# Side-chain requirements of a minibinder against triosephosphate isomerase

The target was a eukaryotic triosephosphate isomerase, an enzyme of glycolysis. The site was a largely helical surface, against which an 80-residue minibinder laid its β-strands.

Target sequence: MPRKSLVIGNWKCNGKMDSVDSLTKGITAGLAKTDTKNVDVLVAPTMMHLPMVVALTKGTNLAVCSQNVSANPCGAFTGEVSAEQLKDAGIAWTIIGHSERRQSEKMQTFESNKLVAQKVEAAQSNGLSVCVCVGETETERKEGRTFAVIEEQLKAVLPAVKSWEAFALAYEPLWAIGTGNTASSQQAQDVHEHIRKFVSRSVSSEVAAALRICYGGSVKPKNSAELISQKDIDGFLVGGASLKSETFLPIITSIVGK

Starting binder sequence: SKKYKVEGFEKNWMGFVYFTYFIEDENGKDVDEKPAGVPEEKIKSDEETFTFKSKKGFEITVKIKKIDGKWRIQEIEVKK

In silico complex, binder last:
């Protein structure tokens, strides 16, 4: 009864038409040679590239995830992309509550816990699976607020979940992202274990046992095997290493080989 | 009179001891407070008691003891 692993390659705001074509084809070619029965593999291109990547991945073992979704239905919400539109376009998953959307002065994005919960409801009501990000900043960790912050994020989101089969979490240790270093596998495991225990006590032991909790810190080919060996790490939300097939595919094969 | 139940657990992590608790009444179980962790360096005895006041007016008292190098909750109580 092991949980099926989950890997999401978050491309963020990267790629042009020809590089997205080449990257997608490189990943699908490598995955065609890989037994992925025990791992769900997704890529999350920017909104502009979603239809292209869906077409390129049709009939393969690579699925497509959006990086965001509107909390609102179709309507007078200029610039938004609704869950209905994503589902219509063949998108199976969305990331919700990524740290870069929760708090970014550069992007002028400040998505509250309430908004994250509303996006989960909108996505699942339209048949999307969701991966919700949680995590604490370096300041919050240093001030001893790691679990208070994460628990507040979970308290806001967990009641909004209508389908646990269509729900996953990603832990983003912001103090470790972007430095080329990662949290030790034990440090990450300790947080993942706590999240699962919190879900067990606030929802149920059955939900907690089945829930996939991905690690969203710095993941590279050289550390992925140790990370995935941890009891409560069920996969990865991969950033920079997802932008090249030669770094993304070894992360996936390290999961298959466990 | 109103009766409340509390349950909780601890996490020792990166120089802090954290407390998670749930308070249950006639309406169900809820997470009332998001307590900050206590720095391990500020715990001067092998046994300590901490009291937290929640936004909803609960007072949670946690007794801890150091067992095998880690802080463990021995007792947890709630009153309003």
């Amino acid at each position: 009864m092991p949980r099926k692993s989950l890997v999401i390659g978050n491309w963020k705001c990267n790629g042009k038409m020809d590089s997205v074509d080449s990257l997608t084809k490189g990943i699908t070619a490598g995955l065609a040679k890989t037994d992925t029965k025990n791992v769900d593999v997704l890529v999350a291109p920017t909104m502009m590239h979603l239809p292209m990547v869906v077409a390129l991945t049709k009939g393969t073992n690579l699925a497509v995830c959006s990086q965001n979704v509107s909390a609102n239905p179709c309507g007078a919400f200029t610039g938004e992309v609704s869950a209905e539109q994503l589902k219509d376009a063949g998108i199976a998953w969305t990331i919700i509550g990524h740290s870069e959307r929760r708090q970014s002065e550069k992007m002028q994005t400040f998505e509250s816990n309430k908004l994250v919960a509303q996006k989960v409801e909108a996505a699942q009501s339209n048949g999307l699976s969701v991966c919700v990000c949680v995590g604490e900043t370096e300041t919050e960790r240093k001030e001893g607020r790691t679990f208070a912050v994460i628990e507040e994020q979970l308290k806001a989101v967990l009641p909004a979940v209508k389908s646990w089969e269509a729900f996953a979490l990603a832990y983003e240790p912001l103090w470790a992202i972007g430095t080329g270093n990662t949290a030790s596998s034990q440090q990450a495991q300790d947080v993942h274990e706590h999240i699962r225990k919190f879900v067990s006590r606030s929802v149920s032991s059955e939900v907690a046992a089945a829930l996939r909790i991905c690690y969203g810190g710095s993941v590279k080919p050289k550390n992925s095997a140790e990370l995935i060996s941890q009891k409560d790490i069920d996969g990865f939300l991969v950033g920079g290493a997802s932008l090249k097939s030669e770094t993304f595919l070894p992360i996936i094969t390290s999961i298959v080989g466990k | 009179s109103k009766k409340y139940k509390v349950e909780g657990f601890e996490k020792n992590w990166m120089g802090f001891v954290y407390f998670t608790y749930f308070i249950e009444d006639e309406n169900g179980k809820d997470v009332d407070e998001k307590p900050a962790g206590v720095p391990e360096e500020k715990i001067k005895s092998d046994e300590e008691t901490f009291t937290f006041k929640s936004k909803k007016g609960f007072e949670i008292t946690v007794k801890i003891k150091k067992i095998d190098g880690k802080w463990r909750i021995q007792e947890i109580e709630v009153k309003k």

Each trial introduced two binder mutations into the baseline, the best design up to that point. All structures, and all judgements of whether binding rose, fell or held, were computed rather than measured.

## The aromatic face of strands 1 and 2

Given Phe9Tyr/Trp13Ile in trial 1, binding was expected to be greatly diminished. In the baseline, Phe9 rested on target His194, Lys197 and Arg201, while Trp13 lay among target Arg141, Thr146, Phe147, Trp175, Asp190 and Val191 and hydrogen-bonded to the Gln187 backbone. The variant could not be placed reliably. Isoleucine lacks the indole's breadth and hydrogen-bond donor, a plausible cause, although Tyr9 may have contributed.

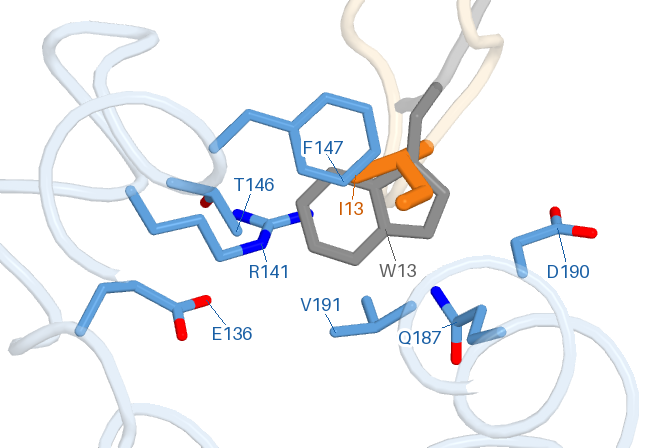
Trp13Ile, with the old side chain gray, the new one orange, and target residues including Arg141, Phe147 and Gln187 blue. These views use one predicted model apiece and draw its polar contacts as dashes; the text follows the consensus of the predictions, so the two can differ.

In trial 2, Phe22Ile/Pro35Gln sent predicted affinity sharply down. Phe22 had covered target Phe198, Arg201 and Ser202, whereas Pro35 only grazed target Ala148. No dependable complex emerged, perhaps because the ring was missed or because replacing proline altered strand 3.

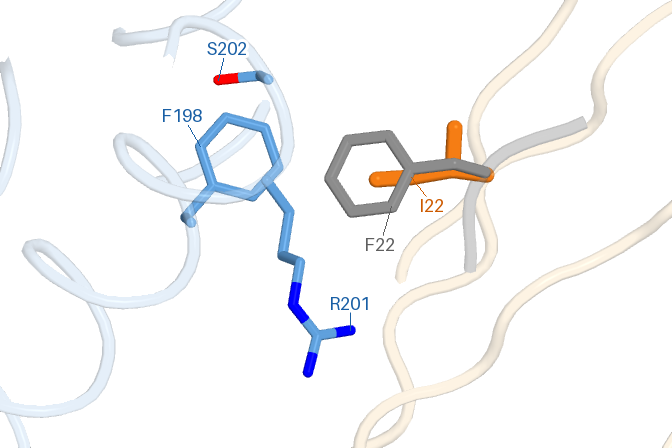
Phe22Ile, overlaid on the baseline pose, with target Phe198, Arg201 and Ser202.

For Met14Trp/Tyr18Phe in trial 3, modelled binding was far lower. Met14 had fitted against target Arg141, Trp175 and Gln187, and Tyr18 against target Gly144, Thr146 and Phe147. The variant's position was uncertain, leaving crowding by tryptophan and loss of the tyrosine hydroxyl as possible explanations.

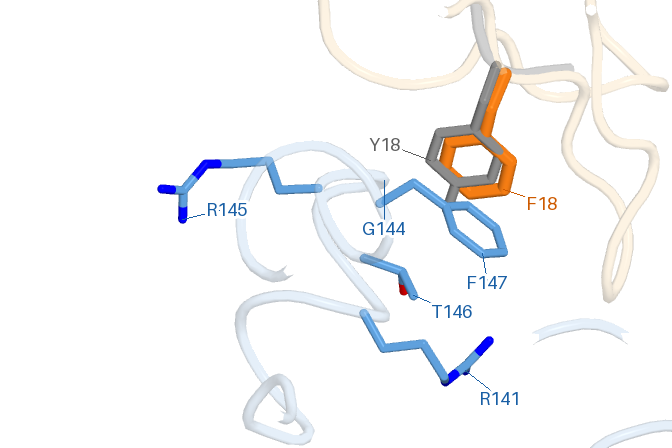
Tyr18Phe with target residues including Gly144, Thr146 and Phe147.

With Phe22Tyr/Asp32Trp in trial 4, binding was expected to weaken. Tyr22 kept target Arg201 but left Phe198 and Ser202. Trp32 reached target Lys155 and Phe198, where aspartate had only brushed Lys155. Elsewhere, binder Phe9 lost target His194 and Lys197, and binder Thr20 lost its hydrogen bond to target Glu151, suggesting that the new packing came at the expense of the wider fit.

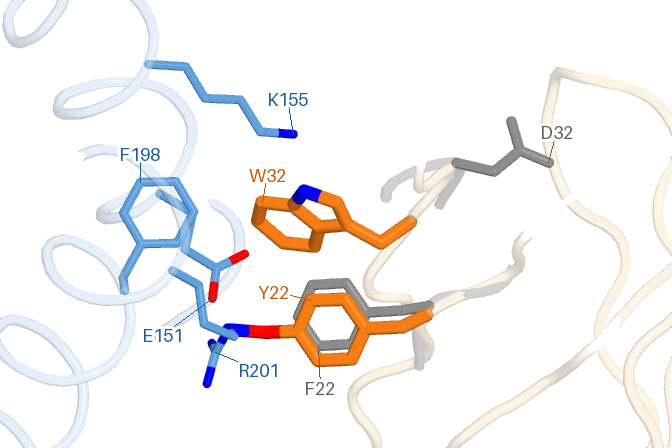
Phe22Tyr/Asp32Trp, with the old binder overlaid on the new pose, beside target Glu151, Lys155, Phe198 and Arg201.

Trial 5, Phe9Trp/Phe16Met, registered a fall in predicted affinity. Trp9 exchanged target His194 for Phe198, and Met16 scarcely reached target Gly144, where phenylalanine had covered Glu143 and Gly144. Binder Phe22 also lost target Ser202. New salt bridges from binder Glu24 and Asp30 to target Arg201 apparently did not compensate.

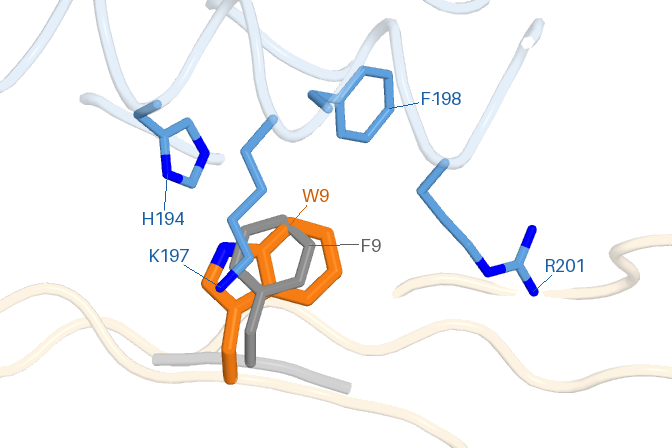
Phe9Trp with target His194, Lys197, Phe198 and Arg201.

## The charged rim and its neighbouring rings

For Asp30Ser/Asp32Glu in trial 6, computed binding was much lower. Asp30 had formed a salt bridge with target Lys155, with Asp32 close by. Serine cannot supply that charge, but without a trustworthy pose the effect of lengthening the neighbouring acid remained unknown.

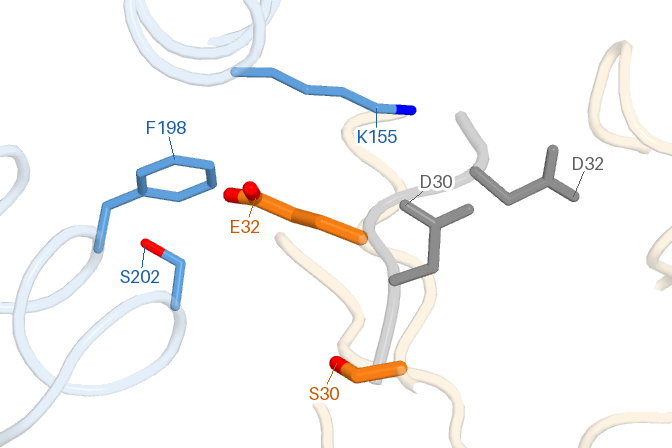
Asp30Ser/Asp32Glu, overlaid on the baseline pose, with target Lys155, Phe198 and Ser202.

Given Trp13Arg/Phe22Leu in trial 7, the expectation was severely reduced binding. The rings that had met target Phe147 and Phe198 were both removed, and no convincing arrangement was found. Arginine probably suited the partly hydrophobic pocket beside target Arg141 poorly, while leucine could not reproduce a flat aromatic face.

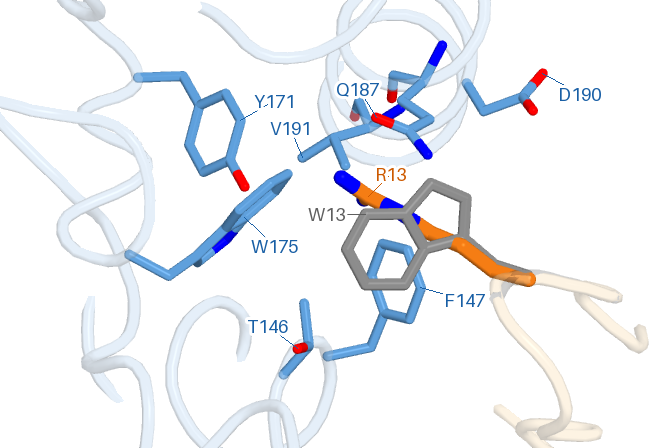
Trp13Arg, overlaid on the baseline pose, with target residues including Phe147, Trp175 and Val191.

In trial 8, Glu7Leu/Lys11Tyr brought a steep drop in predicted affinity. Glu7 had only skimmed target Arg201. Lys11 had lain along target Phe147 and His194, hydrogen-bonding to the Asp190 backbone and pairing with Glu193. A rigid ring may have fitted this space badly, although the complex was too uncertain to show it.

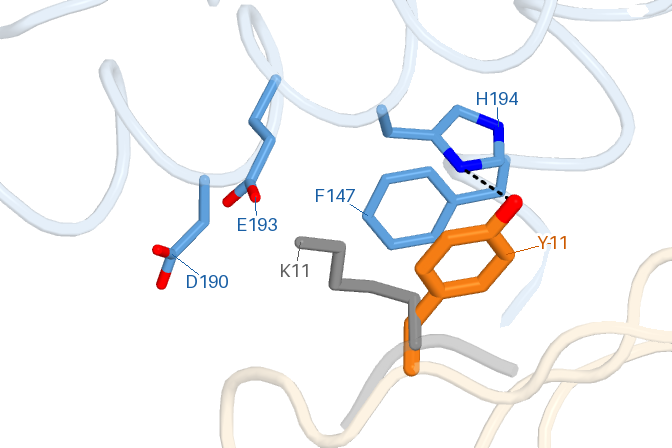
Lys11Tyr with target Phe147, Asp190, Glu193 and His194.

For Phe16His/Lys34Tyr in trial 9, modelled binding was far lower. Phe16 had covered target Glu143 and Gly144, and Lys34 had touched target Ala148 and Glu151 near the like-charged Lys155. The variant found no reliable placement, so any relief of repulsion was presumably outweighed by poorer packing at one or both positions.

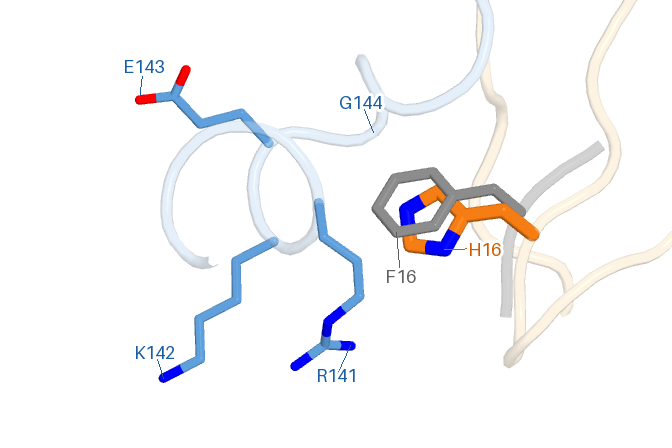
Phe16His with target Arg141, Lys142, Glu143 and Gly144.

With Phe9Glu/Phe16His in trial 10, binding was expected to be much weaker. His16 kept target Gly144 and hydrogen-bonded to the Lys142 backbone, but Glu9 held no lasting contact. Binder Lys11 lost its bonds to target Asp190 and Glu193, as did binder Thr20 to target Glu151. Despite their positive charges, target Lys197 and Arg201 seemed better served at position 9 by a ring against their long side chains than by an acid.

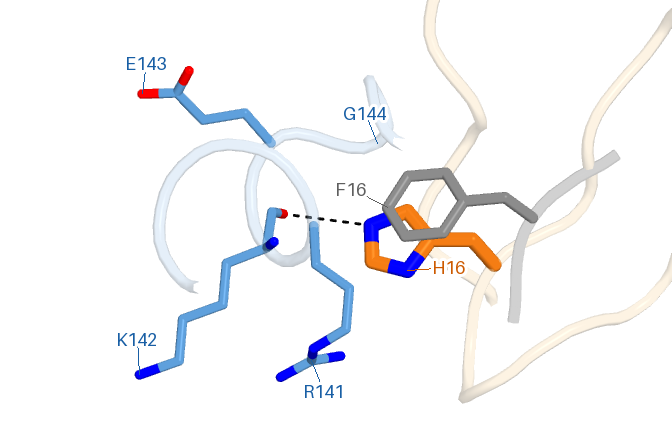
Phe16His beside target Arg141, Lys142, Glu143 and Gly144.

## The adjoining strands and position 11

In trial 11, Glu33Tyr/Lys53Thr moved predicted affinity up, and the variant became the baseline. Neither position, on strands 3 and 4 respectively, touched the target consistently before or after mutation. The contacts did not explain the gain, and neither mutation could be credited alone.

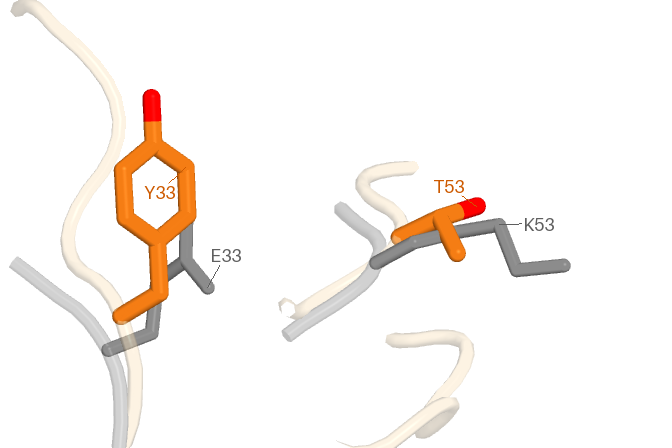
Glu33Tyr/Lys53Thr, with no target residue near enough to draw.

For Lys11Asp/Phe22Ile in trial 12, computed binding was far below the new baseline. No credible pose was obtained. Aspartate shortened the chain that had lain along target Phe147 and His194 and may have been repelled by Asp190 and Glu193. However, Phe22Ile, shared with trial 2, could also account for the loss.

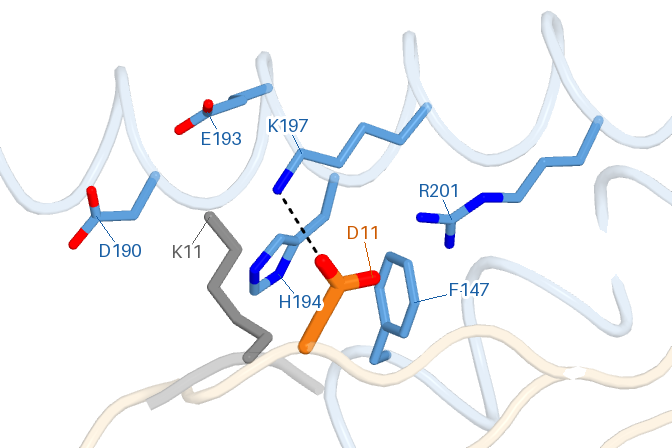
Lys11Asp with target residues including Phe147, Asp190, Glu193 and His194.

Given Lys11Met/Tyr21Phe in trial 13, binding was expected to improve, and both mutations were carried forward. Met11 gave up lysine's polar bonds but nestled against target Phe147, Asp190 and His194, while position 21 stayed out of regular contact. Binder Glu24 and Asp30 gained salt bridges to target Arg201, and binder Tyr33 a hydrogen bond to target Glu151. Binder Phe22, Val31 and Lys34 lost interactions with target Ser202, Lys155 and Ala148, respectively. A flexible, unbranched chain may thus have mattered more than charge at position 11, although Phe21 could have contributed indirectly.

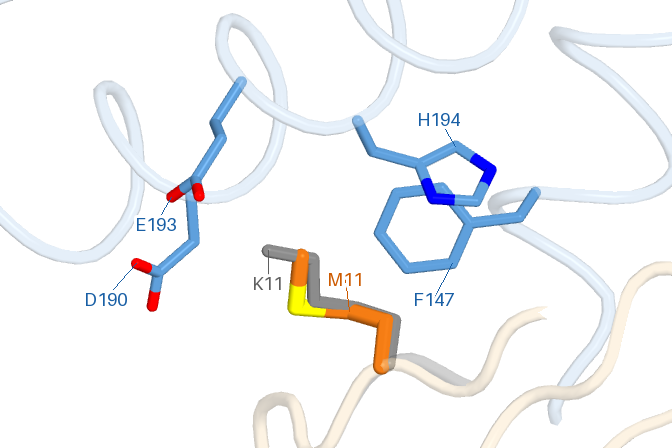
Lys11Met with target Phe147, Asp190, Glu193 and His194.

## The loops and strand 6

Trial 14, Lys42Asp/Trp71Phe, left predicted affinity roughly flat, and the baseline was retained. Neither the loop position nor the strand 6 position engaged the target in either form. Binder Tyr18 lost its contact with target Thr146 at no evident cost.

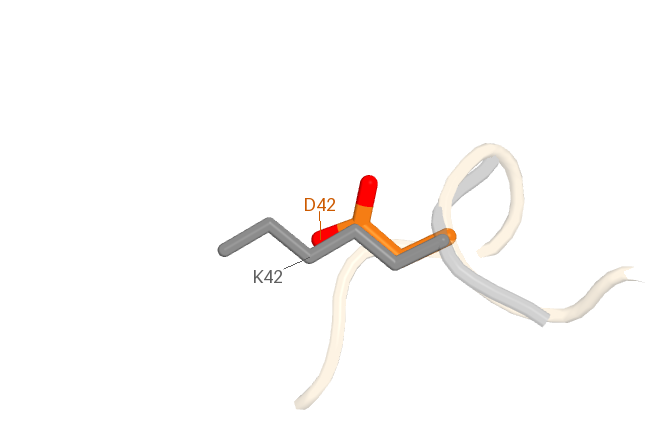
Lys42Asp, with no target residue close enough to show.

For Ser1His/Trp71Phe in trial 15, modelled binding was essentially steady, and the pair was not kept. Both positions remained outside the interface, and a new contact between binder Phe16 and target Lys142 brought no clear benefit.

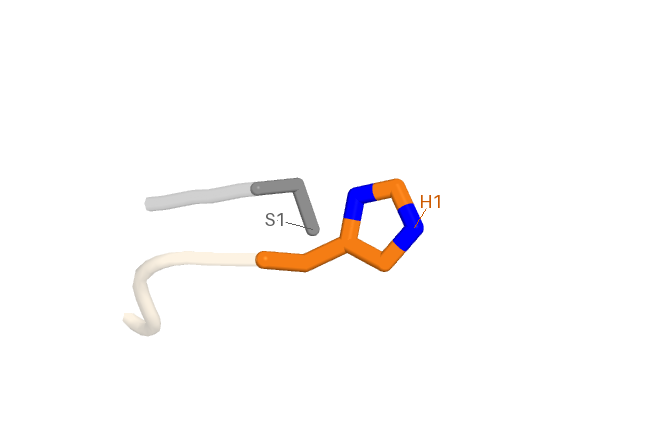
Ser1His, with no target residue within drawing range.

With Met14Tyr/Asp30Trp in trial 16, binding was expected to decline greatly. Met14 had adjoined target Arg141, Trp175 and Gln187, and Asp30 by now paired with target Arg201. The variant could not be positioned with confidence. As in trials 3 and 6, a ring at position 14 or loss of the acid at position 30 may have been responsible.

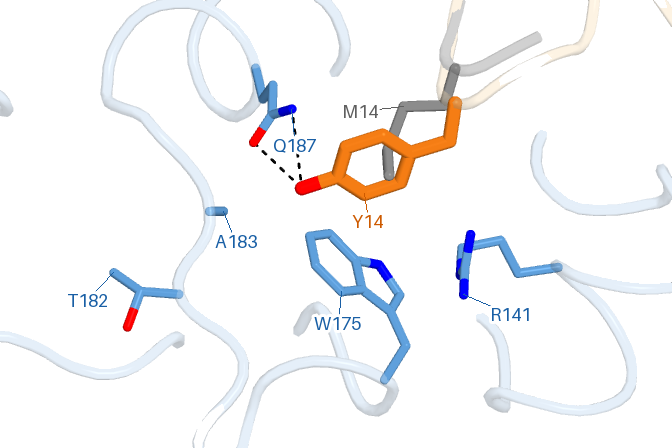
Met14Tyr with target residues including Arg141, Trp175 and Gln187.

## The interface as a whole

The best design came from trial 13 and carried Lys11Met/Tyr21Phe/Glu33Tyr/Lys53Thr. It was predicted to bind far better than the starting design, with a confidently modelled interface.

Final binder sequence: SKKYKVEGFEMNWMGFVYFTFFIEDENGKDVDYKPAGVPEEKIKSDEETFTFTSKKGFEITVKIKKIDGKWRIQEIEVKK

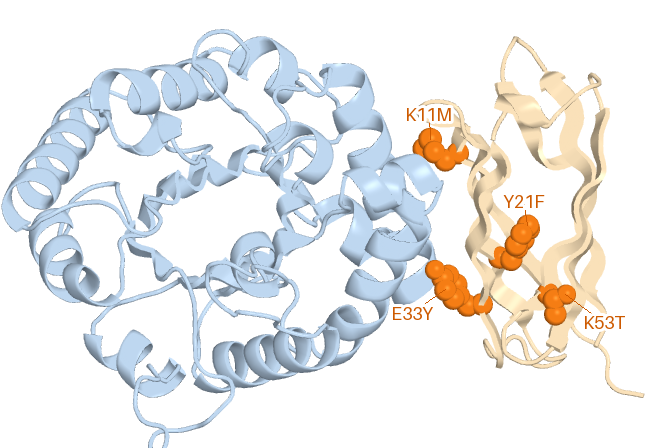
The final complex, with the target pale blue, the binder pale orange, and side chains that differ from the start as orange spheres.

Because mutations came in pairs, preferences at single positions remained inferences. The predictions favored an aromatic binder face, with Trp13 in the pocket around target Phe147 and Trp175, Phe9 against target Lys197 and Arg201, Phe22 on target Phe198, and Phe16 and Tyr18 over target Gly144. Flexible methionines suited binder positions 11 and 14. Around this core, they favored hydroxyls at binder Thr20 and Tyr33 for target Glu151, and acids at binder positions 7, 24 and 30 for target Arg201.

The predictions disfavored designs that replaced the rings at binder positions 9, 13, 16, 18 or 22, in several cases even with another aromatic. They likewise argued against tyrosine or aspartate at position 11, a bulky ring at position 14, and removal of the acid at position 30.